Target, a phage late-transcription coactivator: MEGKMFKNTNEFSLFIESLVVEKRISHMDAVLLYCEQNFIDPEDISGMINKNLKQKIERDMIELNYLPKKGTLDI

Starting antibody Fv, with its heavy chain (HC) and light chain (LC) each numbered sequentially: VH: EVQLQQSGPELEKPGASVKISCMASGYTFTLYFMNWVKQSNGKSLEWIGNIFTFTDDTRYNQKFKDKATLTVDKSSSTAYMQLKSLTSEDSAVYYCARNLLGFGSAGALDYWGQGTSVTVSS VL: DIVMTQSPATLSVTPGDRVSLSCRASQSIGKYLHWYQQKSHESPRLLIKYASEPNIPSRFSGSGSGSDFTLSINSVEPEDVGVYYCQNGYSRSITFGSGTKLEIK

Modelled complex:
């Protein structure tokens, strides 16, 4: 799409970390919030997630005991 | 506490330029878009554009793309709007207002500056 | 651009009245409609986001989706005097309605 917001996955990850701190939410919830605010299907976000962010999201999924939730990320 | 503190009133001649500042405090400046809104005759609200303070990417209302220039200084958490080639039609109150996330499409403007009055003499 | 049409332009009421303010979008904008209050000599203040989510716990409630939206005030008080604006939050270009002025008889 016109005017990509982020140059690369590392820039996106830095933004998500700031969002986690500001909103005091999990990394998974921060990515889901970004998707909602930008009309992005969560299934399509995996290409923007670097290795470190992915690990943090996986930890969040473990804390949810892998129970299905609305907006669970597919990465 | 979130605050957006704008620069003071401006009185200018036709053809001049003005630069309005909006200093942000109480939040992570780079998480939010900064928007600018023109209020004419004390009622009509028009969105001028926004800037994503994280990347400096700008978006303008087509009506204002040749009138306004939006910039930020991250080190001082300050957004700027420059209006050029002023005419009496530019006399208005100008607000800065932030929104969380999104390239201007879904967010609500949750905090507003106090407004800056610009008067262009005829 | 998506045109936002507000009605009525002015609403004169008595304290204690329940009132409703209308906002219509020229095309569907889903739930992406926000409401603002502007009191005399103040900047606008966000009341309702996403059609119905309160930003401030209050007597204000929002309803609607698609193209027709309503802001309701359960029991009007004198401090509610001001102008109320709706905002399209769907398109890449933000647009506002022309406002509804609320005044006390």
């Amino acid at each position: 799409m016109e005017g990509k917001m982020f140059k690369n996955t590392n820039e996106f990850s830095l933004f998500i970390e700031s969002l986690v701190v500001e909103k005091r939410i999990s990394h998974m919830d921060a990515v889901l919030l970004y998707c909602e605010q930008n009309f992005i299907d969560p299934e399509d976000i995996s290409g923007m997630i670097n290795k470190n962010l992915k690990q943090k999201i996986e930890r969040d999924m473990i804390e949810l005991n892998y129970l299905p939730k609305k907006g669970t990320l597919d990465i | 506490e979130v605050q957006l503190q704008q620069s003071g009133p401006e009185l200018e001649k036709p053809g001049a330029s003005v630069k309005i500042s909006c200093m942000a405090s109480g939040y992570t400046f780079t998480l939010y878009f900064m928007n600018w809104v023109k209020q004419s005759n004390g009622k009509s609200l028009e969105w001028i554009g926004n800037i994503f303070t994280f990347t400096d990417d700008t978006r303008y209302n087509q009506k204002f793309k040749d009138k306004a220039t939006l910039t930020v200084d991250k080190s001082s958490s300050t957004a700027y709007m420059q209006l050029k080639s002023l005419t009496s039609e530019d006399s208005a109150v100008y607000y800065c207002a932030r929104n969380l996330l999104g390239f201007g499409s879904a967010g609500a403007l949750d905090y507003w500056g106090q407004g800056t009055s610009v008067t262009v003499s005829s | 651009d998506i045109v936002m049409t507000q009605s009525p332009a002015t609403l004169s009421v008595t304290p204690g009245d329940r009132v409703s303010l209308s906002c219509r979008a020229s095309q569907s904008i889903g739930k992406y409609l926000h409401w603002y209050q502007q009191k005399s000599h103040e900047s606008p203040r966000l009341l309702i986001k996403y059609a119905s989510e309160p930003n401030i716990p209050s007597r204000f409630s929002g309803s609607g989706s698609g193209s027709d939206f309503t802001l309701s005030i359960n029991s009007v008080e004198p401090e509610d005097v001001g102008v109320y604006y709706c905002q399209n939050g769907y398109s890449r270009s933000i647009t506002f309605g022309s406002g509804t002025k609320l005044e006390i008889k």

Every structure here is a computer model of binder and target, and every binding outcome is a prediction drawn from those models, with nothing measured.

## Mutant 1

Q: How would you rate HC F103P, in CDR-H3, as a change to predicted binding?

A: Beneficial, most likely, and by a wide margin. HC F103 only grazes target N38. The proline nestles against target F15, L19, L33, Y34 and Q37, and its backbone hydrogen-bonds to N38. Elsewhere, the HC L101 backbone gains a hydrogen bond to target K23 and LC Y32 gains one to target E36, while HC S105 leaves target F39. A compact ring that stiffens the loop probably suits this largely hydrophobic helical surface. The swap is carried forward.

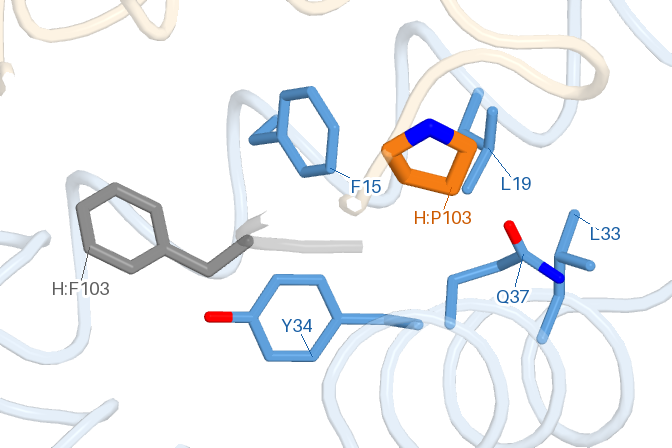
HC F103P, with the old binder laid onto the new pose, shows the old side chain in gray, the new in orange, and target F15, L19, L33, Y34 and Q37 in blue. Throughout, dashed lines are the polar contacts of just the one model drawn; the text goes by what most predictions agree on, which may be fewer bonds.

## Mutant 2

Q: Do HC F54L, HC G104E and LC Y90F compromise predicted binding relative to the best design so far?

A: Yes, severely, and they are dropped. In CDR-H2, HC F54 lies against target F6, E11, L14 and F15. HC G104 brushes target Q37 and N38, and LC Y90, in CDR-L3, rests on target F39. The mutant has no reliable pose, so its contacts are unknown. Leucine may fill the aromatic patch poorly, or glutamate may crowd the loop, but the swaps cannot be separated.

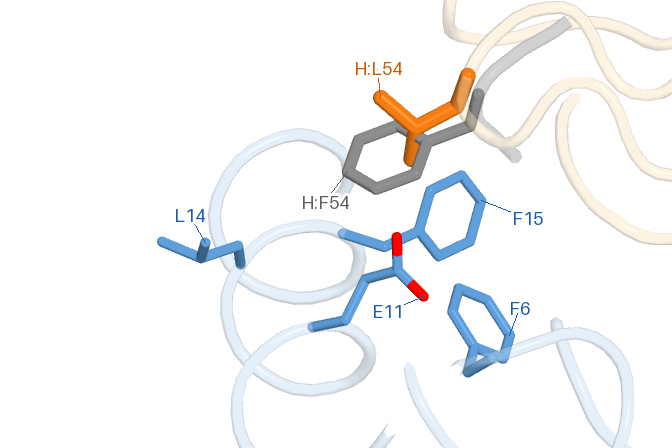
HC F54L is laid onto the earlier design's pose beside target F6, E11, L14 and F15.

## Mutant 3

Q: Are HC T55L and LC Y50M predicted to help, hurt or be neutral?

A: They hurt badly, and neither is kept. HC T55, in CDR-H2, sits against target M5 and F6, while LC Y50, in CDR-L2, hardly reaches target Q37. Leucine looks reasonable beside nonpolar neighbors, yet the model cannot place this mutant with confidence. The old contacts do not explain so large a loss.

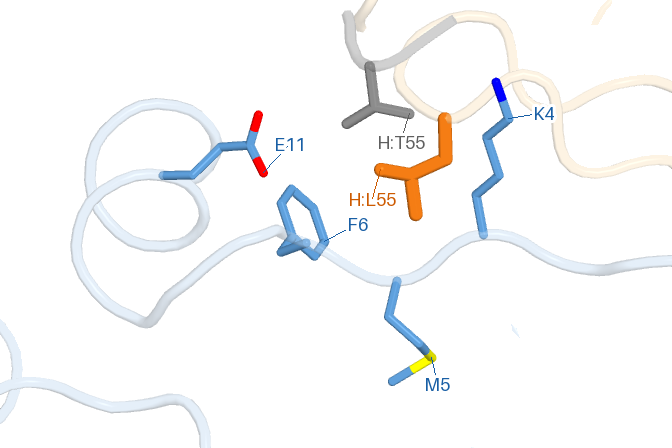
HC T55L is shown with target K4, M5, F6 and E11.

## Mutant 4

Q: Following HC L31I, LC Y50L and LC R92Q, how does the binder compare with the best design so far?

A: It is predicted to bind far worse, so we discard it. HC L31, in CDR-H1, leans on target F15, S18 and E22. LC Y50 skims target Q37, and LC R92, in CDR-L3, forms a salt bridge with target E2. No dependable pose emerges. Glutamine cannot preserve that charge pair, and isoleucine branches closer to the backbone than leucine; either could contribute.

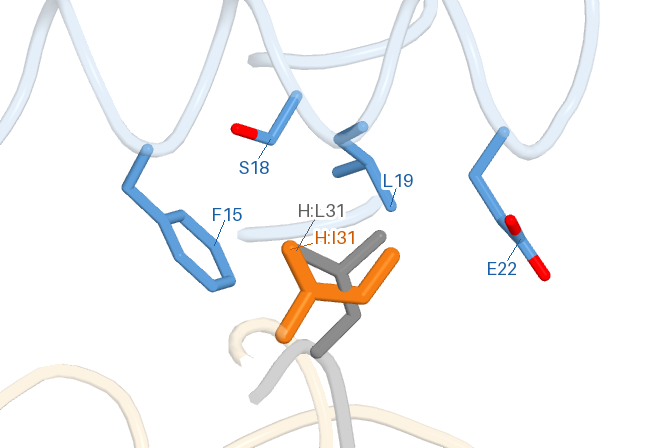
HC L31I appears beside target F15, S18, L19 and E22.

## Mutant 5

Q: How would you rate HC L31R, LC Y32V and LC Y90L as a change to predicted binding?

A: Most likely very harmful, and we leave them behind. The binding pose becomes uncertain. Arginine brings charge to where HC L31 meets target F15. Valine lacks the hydroxyl with which LC Y32, in CDR-L1, can hydrogen-bond to target E36. Both LC swaps also remove aromatic rings from beside target F39. Any of these changes could be costly.

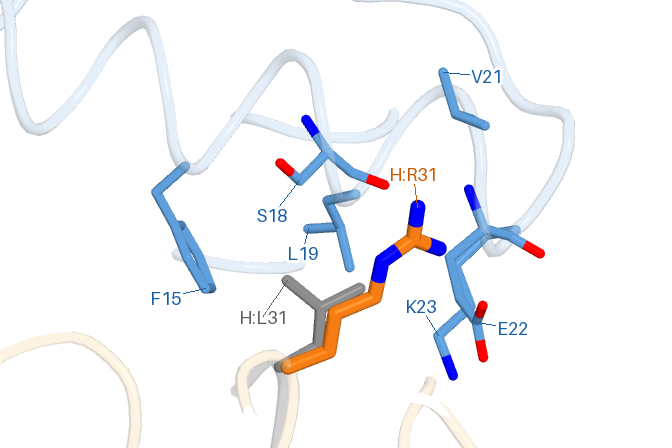
HC L31R is laid onto the earlier design's pose near target F15, S18, L19, V21, E22 and K23.

## Mutant 6

Q: Do HC P103D and LC Y32I compromise predicted binding relative to the best design so far?

A: Yes, heavily, so both are rejected. The model finds no convincing arrangement. Aspartate puts a negative charge where HC P103 meets target F15, L19, L33 and Y34, and burying a charge is usually expensive. Isoleucine also cannot make the hydrogen bond from LC Y32 to target E36, so the blame may be shared.

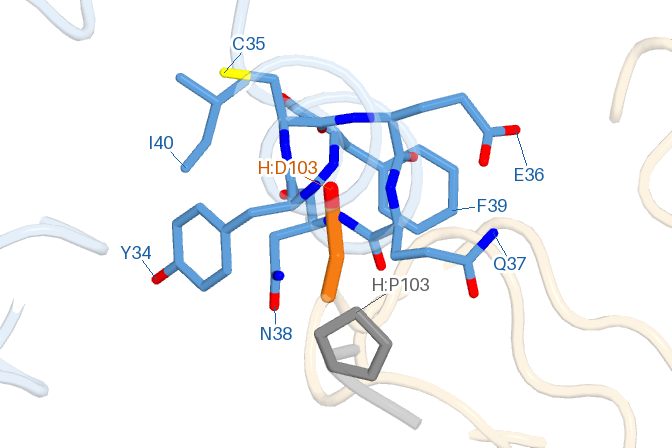
HC P103D is laid onto the earlier design's pose with target Y34, C35, E36, Q37, N38, F39 and I40.

## Mutant 7

Q: Are HC F52I, HC T55H and HC P103L predicted to help, hurt or be neutral?

A: They hurt greatly, and none is kept. HC F52, in CDR-H2, covers target M5, F6 and F15, with HC T55 also on M5 and F6. Where the replacements would sit is unresolved. Leucine keeps HC position 103 hydrophobic but gives up proline's backbone constraint. Shape may matter there, although the CDR-H2 swaps could equally explain the loss.

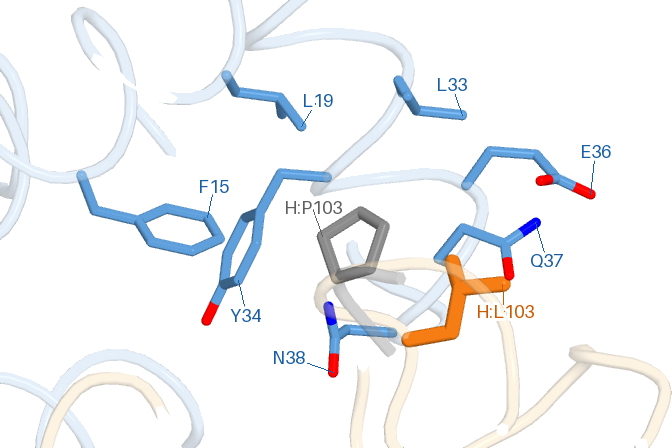
HC P103L is laid onto the earlier design's pose among target F15, L19, L33, Y34, E36, Q37 and N38.

## Mutant 8

Q: Following HC A106R and LC Y90M, how does the binder compare with the best design so far?

A: It is predicted to bind better, and both swaps are carried forward. HC A106, in CDR-H3, touches target Q37 and F39 and shares a backbone-to-backbone hydrogen bond with Q37. Arginine still packs on both, but hydrogen-bonds to the backbone of target E36 instead. LC M90 only brushes F39, where the tyrosine made fuller contact. Arginine's long stem and polar tip plausibly suit this helix end, though neither swap is tested alone.

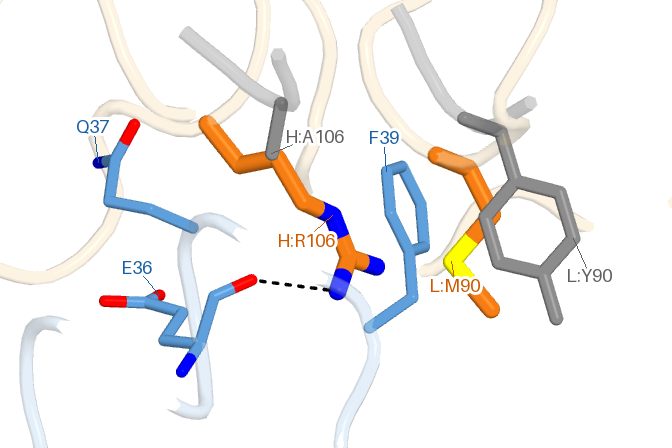
HC A106R and LC Y90M are shown with target E36, Q37 and F39.

## Mutant 9

Q: How would you rate HC F52L, HC D56G and LC S91T as a change to predicted binding?

A: Harmful, most likely, so they are set aside. HC F52 now spans target K4, F6 and F15, whereas leucine reaches only F6. HC position 56, in CDR-H2, has no lasting contact with either side chain, and LC position 91, in CDR-L3, just grazes target F39 both ways. The lost aromatic surface is the likeliest cause, though it is not isolated.

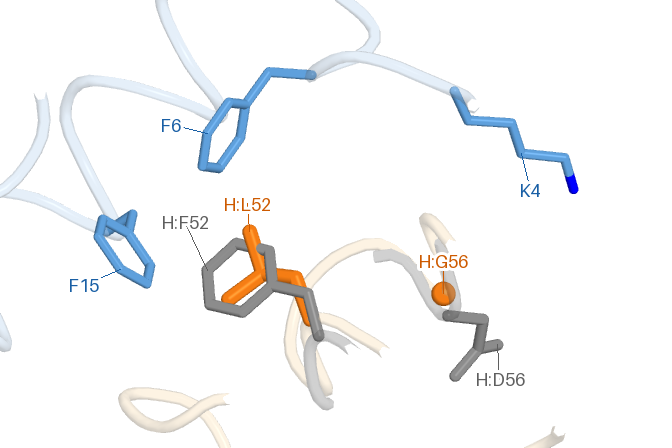
HC F52L and HC D56G appear with target K4, F6 and F15.

## Mutant 10

Q: Does HC F33N, in CDR-H1, compromise predicted binding relative to the best design so far?

A: Yes, it does, and the phenylalanine stays. Its ring rests on target K4 and N38, while asparagine holds no steady contact. The pose shifts: HC L101 gains packing on target F15 and Y34, but the backbone hydrogen bonds from HC L101 to target K23 and from HC G104 to target E36 disappear. With only one swap, we can infer that the ring helps seat the binder.

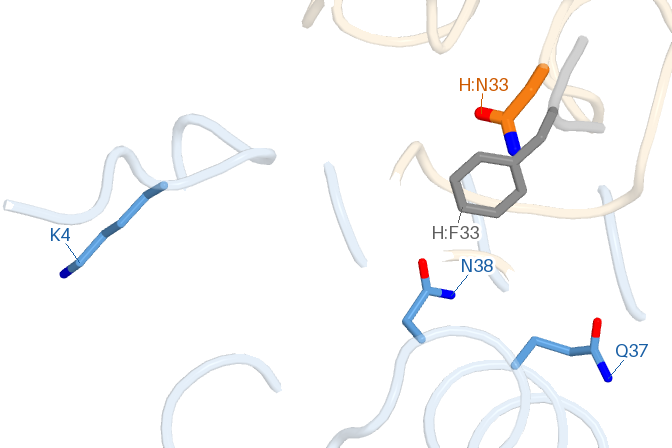
HC F33N is shown beside target K4, Q37 and N38.

## Mutant 11

Q: Are HC T55P and HC S105V predicted to help, hurt or be neutral?

A: They hurt a great deal, and the pair is dropped. HC T55 touches target F6, and HC S105, in CDR-H3, hydrogen-bonds to target Q37. The mutant yields no trustworthy pose. Valine has no hydroxyl to offer Q37, and proline restricts the CDR-H2 backbone; this mutant alone cannot tell us which matters.

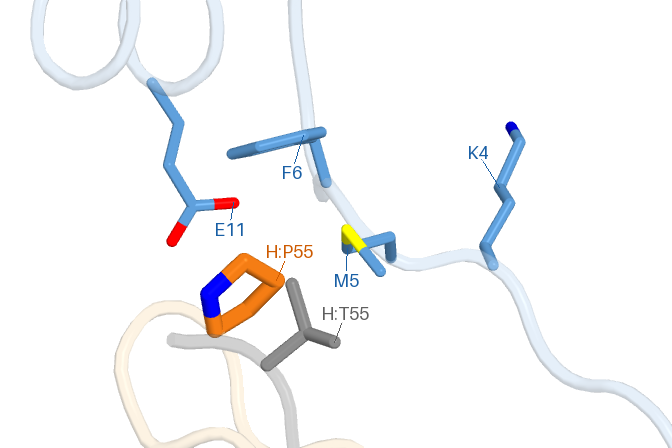
HC T55P appears with target K4, M5, F6 and E11.

## Mutant 12

Q: Following HC T55P and HC G107N, how does the binder compare with the best design so far?

A: It is predicted to bind worse and is not kept. Proline widens the contact from target F6 to include K4 and M5. HC N107, in CDR-H3, grazes target F39, where glycine had no steady partner. However, HC L101 loses target L33, and HC D57 moves from target K4 to G3. Perhaps the loop needs glycine's flexibility; added contacts do not guarantee a better prediction.

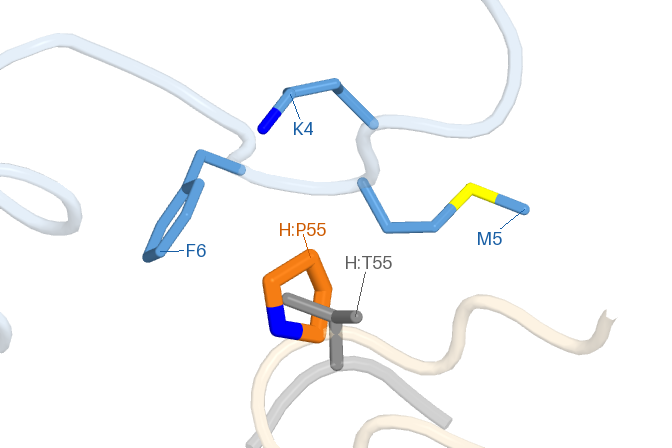
HC T55P is shown against target K4, M5 and F6.

## Mutant 13

Q: How would you rate HC D57N, LC Y32A and LC R92Y as a change to predicted binding?

A: Most likely harmful, so we pass on them. In CDR-H2, HC N57 trades aspartate's packing on target K4 for a hydrogen bond to its backbone. LC position 92 lies against target F39 as either arginine or tyrosine. LC A32 loses both the packing and the hydrogen bond that tyrosine made with target E36. That is the clearest loss, although the other swaps each remove a charge.

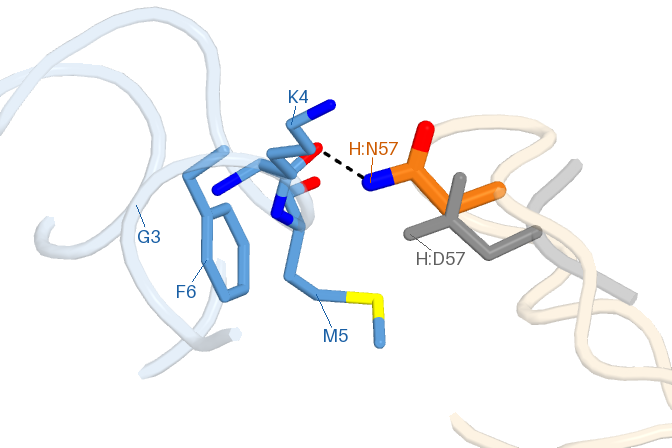
HC D57N appears beside target G3, K4, M5 and F6.

## Mutant 14

Q: Do HC T55P and HC G102E compromise predicted binding relative to the best design so far?

A: No, they roughly match it, and the best design so far stands. Proline touches target M5 where threonine touched F6. In CDR-H3, HC E102 skims target L33, E36 and Q37 as glycine did, and also grazes K23 without a salt bridge. The HC L100 backbone gains a hydrogen bond to target Q37, while HC L101 loses target L19 and HC D57 loses target K4. Gains and losses appear to cancel.

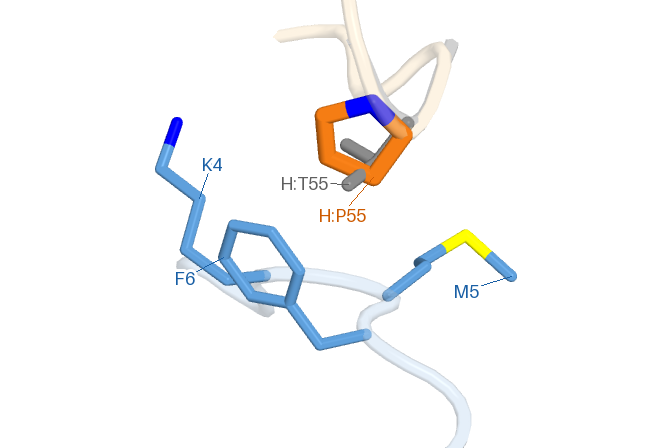
HC T55P is drawn with target K4, M5 and F6.

## Mutant 15

Q: Are HC T55P, HC D56G and HC G102E predicted to help, hurt or be neutral?

A: They help, and all three are carried forward. HC P55 and HC E102 sit much as in mutant 14, so the difference is HC D56G, which has no steady target contact before or after. Compared with the best design so far, HC F52 gains target M5, and the backbones of HC T28 and HC L100 gain hydrogen bonds to target E22 and Q37, respectively. HC D57 loses target K4. Glycine may let CDR-H2 turn comfortably after proline. Context could matter, since the same swap was part of unsuccessful mutant 9.

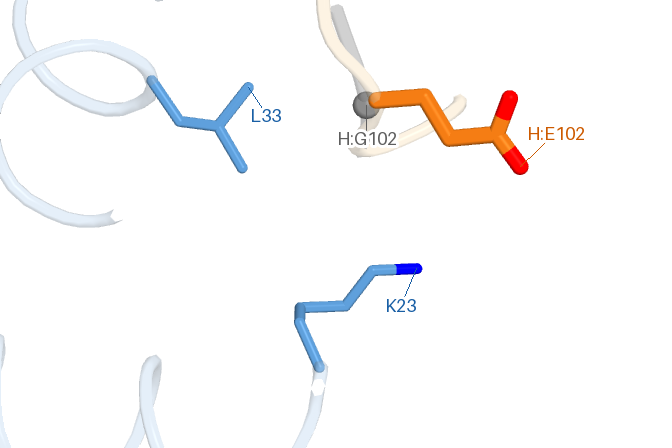
HC G102E is shown near target K23 and L33.

## Mutant 16

Q: Following HC F33N and HC G107N, how does the binder compare with the best design so far?

A: It is predicted to bind worse, and we discard it. HC N33 gives up the ring's contact with target N38, and HC N107 merely brushes target F39. HC F52 picks up N38 but leaves target F15 and Y34, while HC T28 loses its backbone hydrogen bond to target E22. This fits the idea that HC F33 helps position its neighbors, though the second swap may contribute.

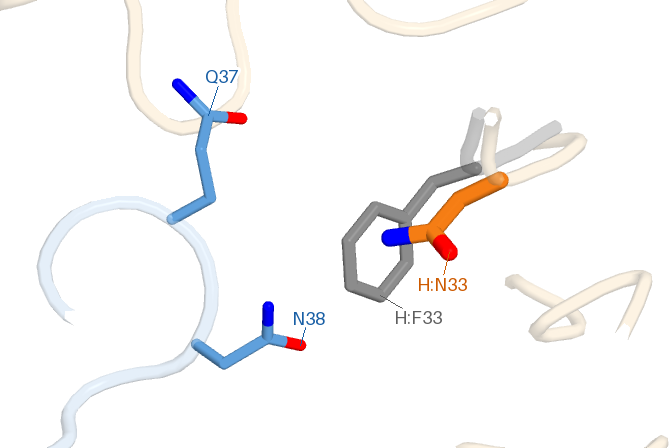
HC F33N appears with target Q37 and N38.

## Mutant 17

Q: How would you rate HC F33N and HC F52L as a change to predicted binding?

A: Harmful, most likely, and neither is kept. This time HC N33 hydrogen-bonds to target N38, where the ring had packed. HC L52 retains target M5 but loses F15 and Y34. HC Y32 gains a hydrogen bond to target E22, and LC R92 one to the backbone of target F39, while HC N99 loses its bond to target Q37. The new polar contacts apparently cannot replace the aromatic packing.

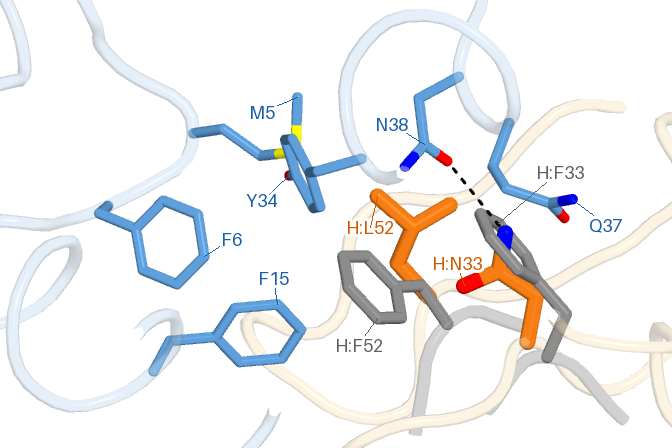
HC F52L and HC F33N are shown with target M5, F6, F15, Y34, Q37 and N38.

## What this target wants

The overall best is mutant 15, which carries HC T55P, D56G, G102E, F103P and A106R, plus LC Y90M. It has a confidently modeled interface and is predicted to bind far better than the starting design.

Its sequence: VH: EVQLQQSGPELEKPGASVKISCMASGYTFTLYFMNWVKQSNGKSLEWIGNIFTFPGDTRYNQKFKDKATLTVDKSSSTAYMQLKSLTSEDSAVYYCARNLLEPGSRGALDYWGQGTSVTVSS VL: DIVMTQSPATLSVTPGDRVSLSCRASQSIGKYLHWYQQKSHESPRLLIKYASEPNIPSRFSGSGSGSDFTLSINSVEPEDVGVYYCQNGMSRSITFGSGTKLEIK

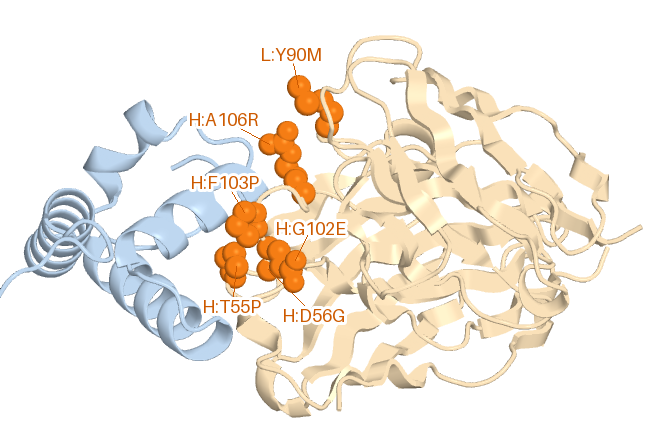
The final complex shows the target in pale blue, the binder in pale orange, and side chains that differ from the start as orange spheres.

The predictions favor nonpolar side chains against the target's hydrophobic surface. HC L31 covers target F15 and L19, and HC L101 covers target L19 and L33. The aromatic HC F52 and F54 between them meet target M5, F6, F15 and Y34, while HC F33 rests on target N38.

Around target E36 and Q37, they favor hydrogen-bonding side chains: HC N99, HC S105, HC R106 and LC Y32, supported by CDR-H3 backbone bonds. At the edges, HC T28 bonds to target E22 and LC R92 packs on target F39.

Loop shape also seems important. Proline at HC 103 gives the largest predicted gain, although it is not among the final model's main contacts, and glycine at HC 56 helps alongside HC P55 and E102 without a steady contact of its own.

The predictions argue most directly against replacing HC F33 with asparagine. Swaps that shrink HC F52 or F54, remove the hydroxyl of LC Y32 or HC S105, or replace HC L31, P103 or G107 also look unfavorable, but they were only tried in combinations, so their individual costs remain uncertain.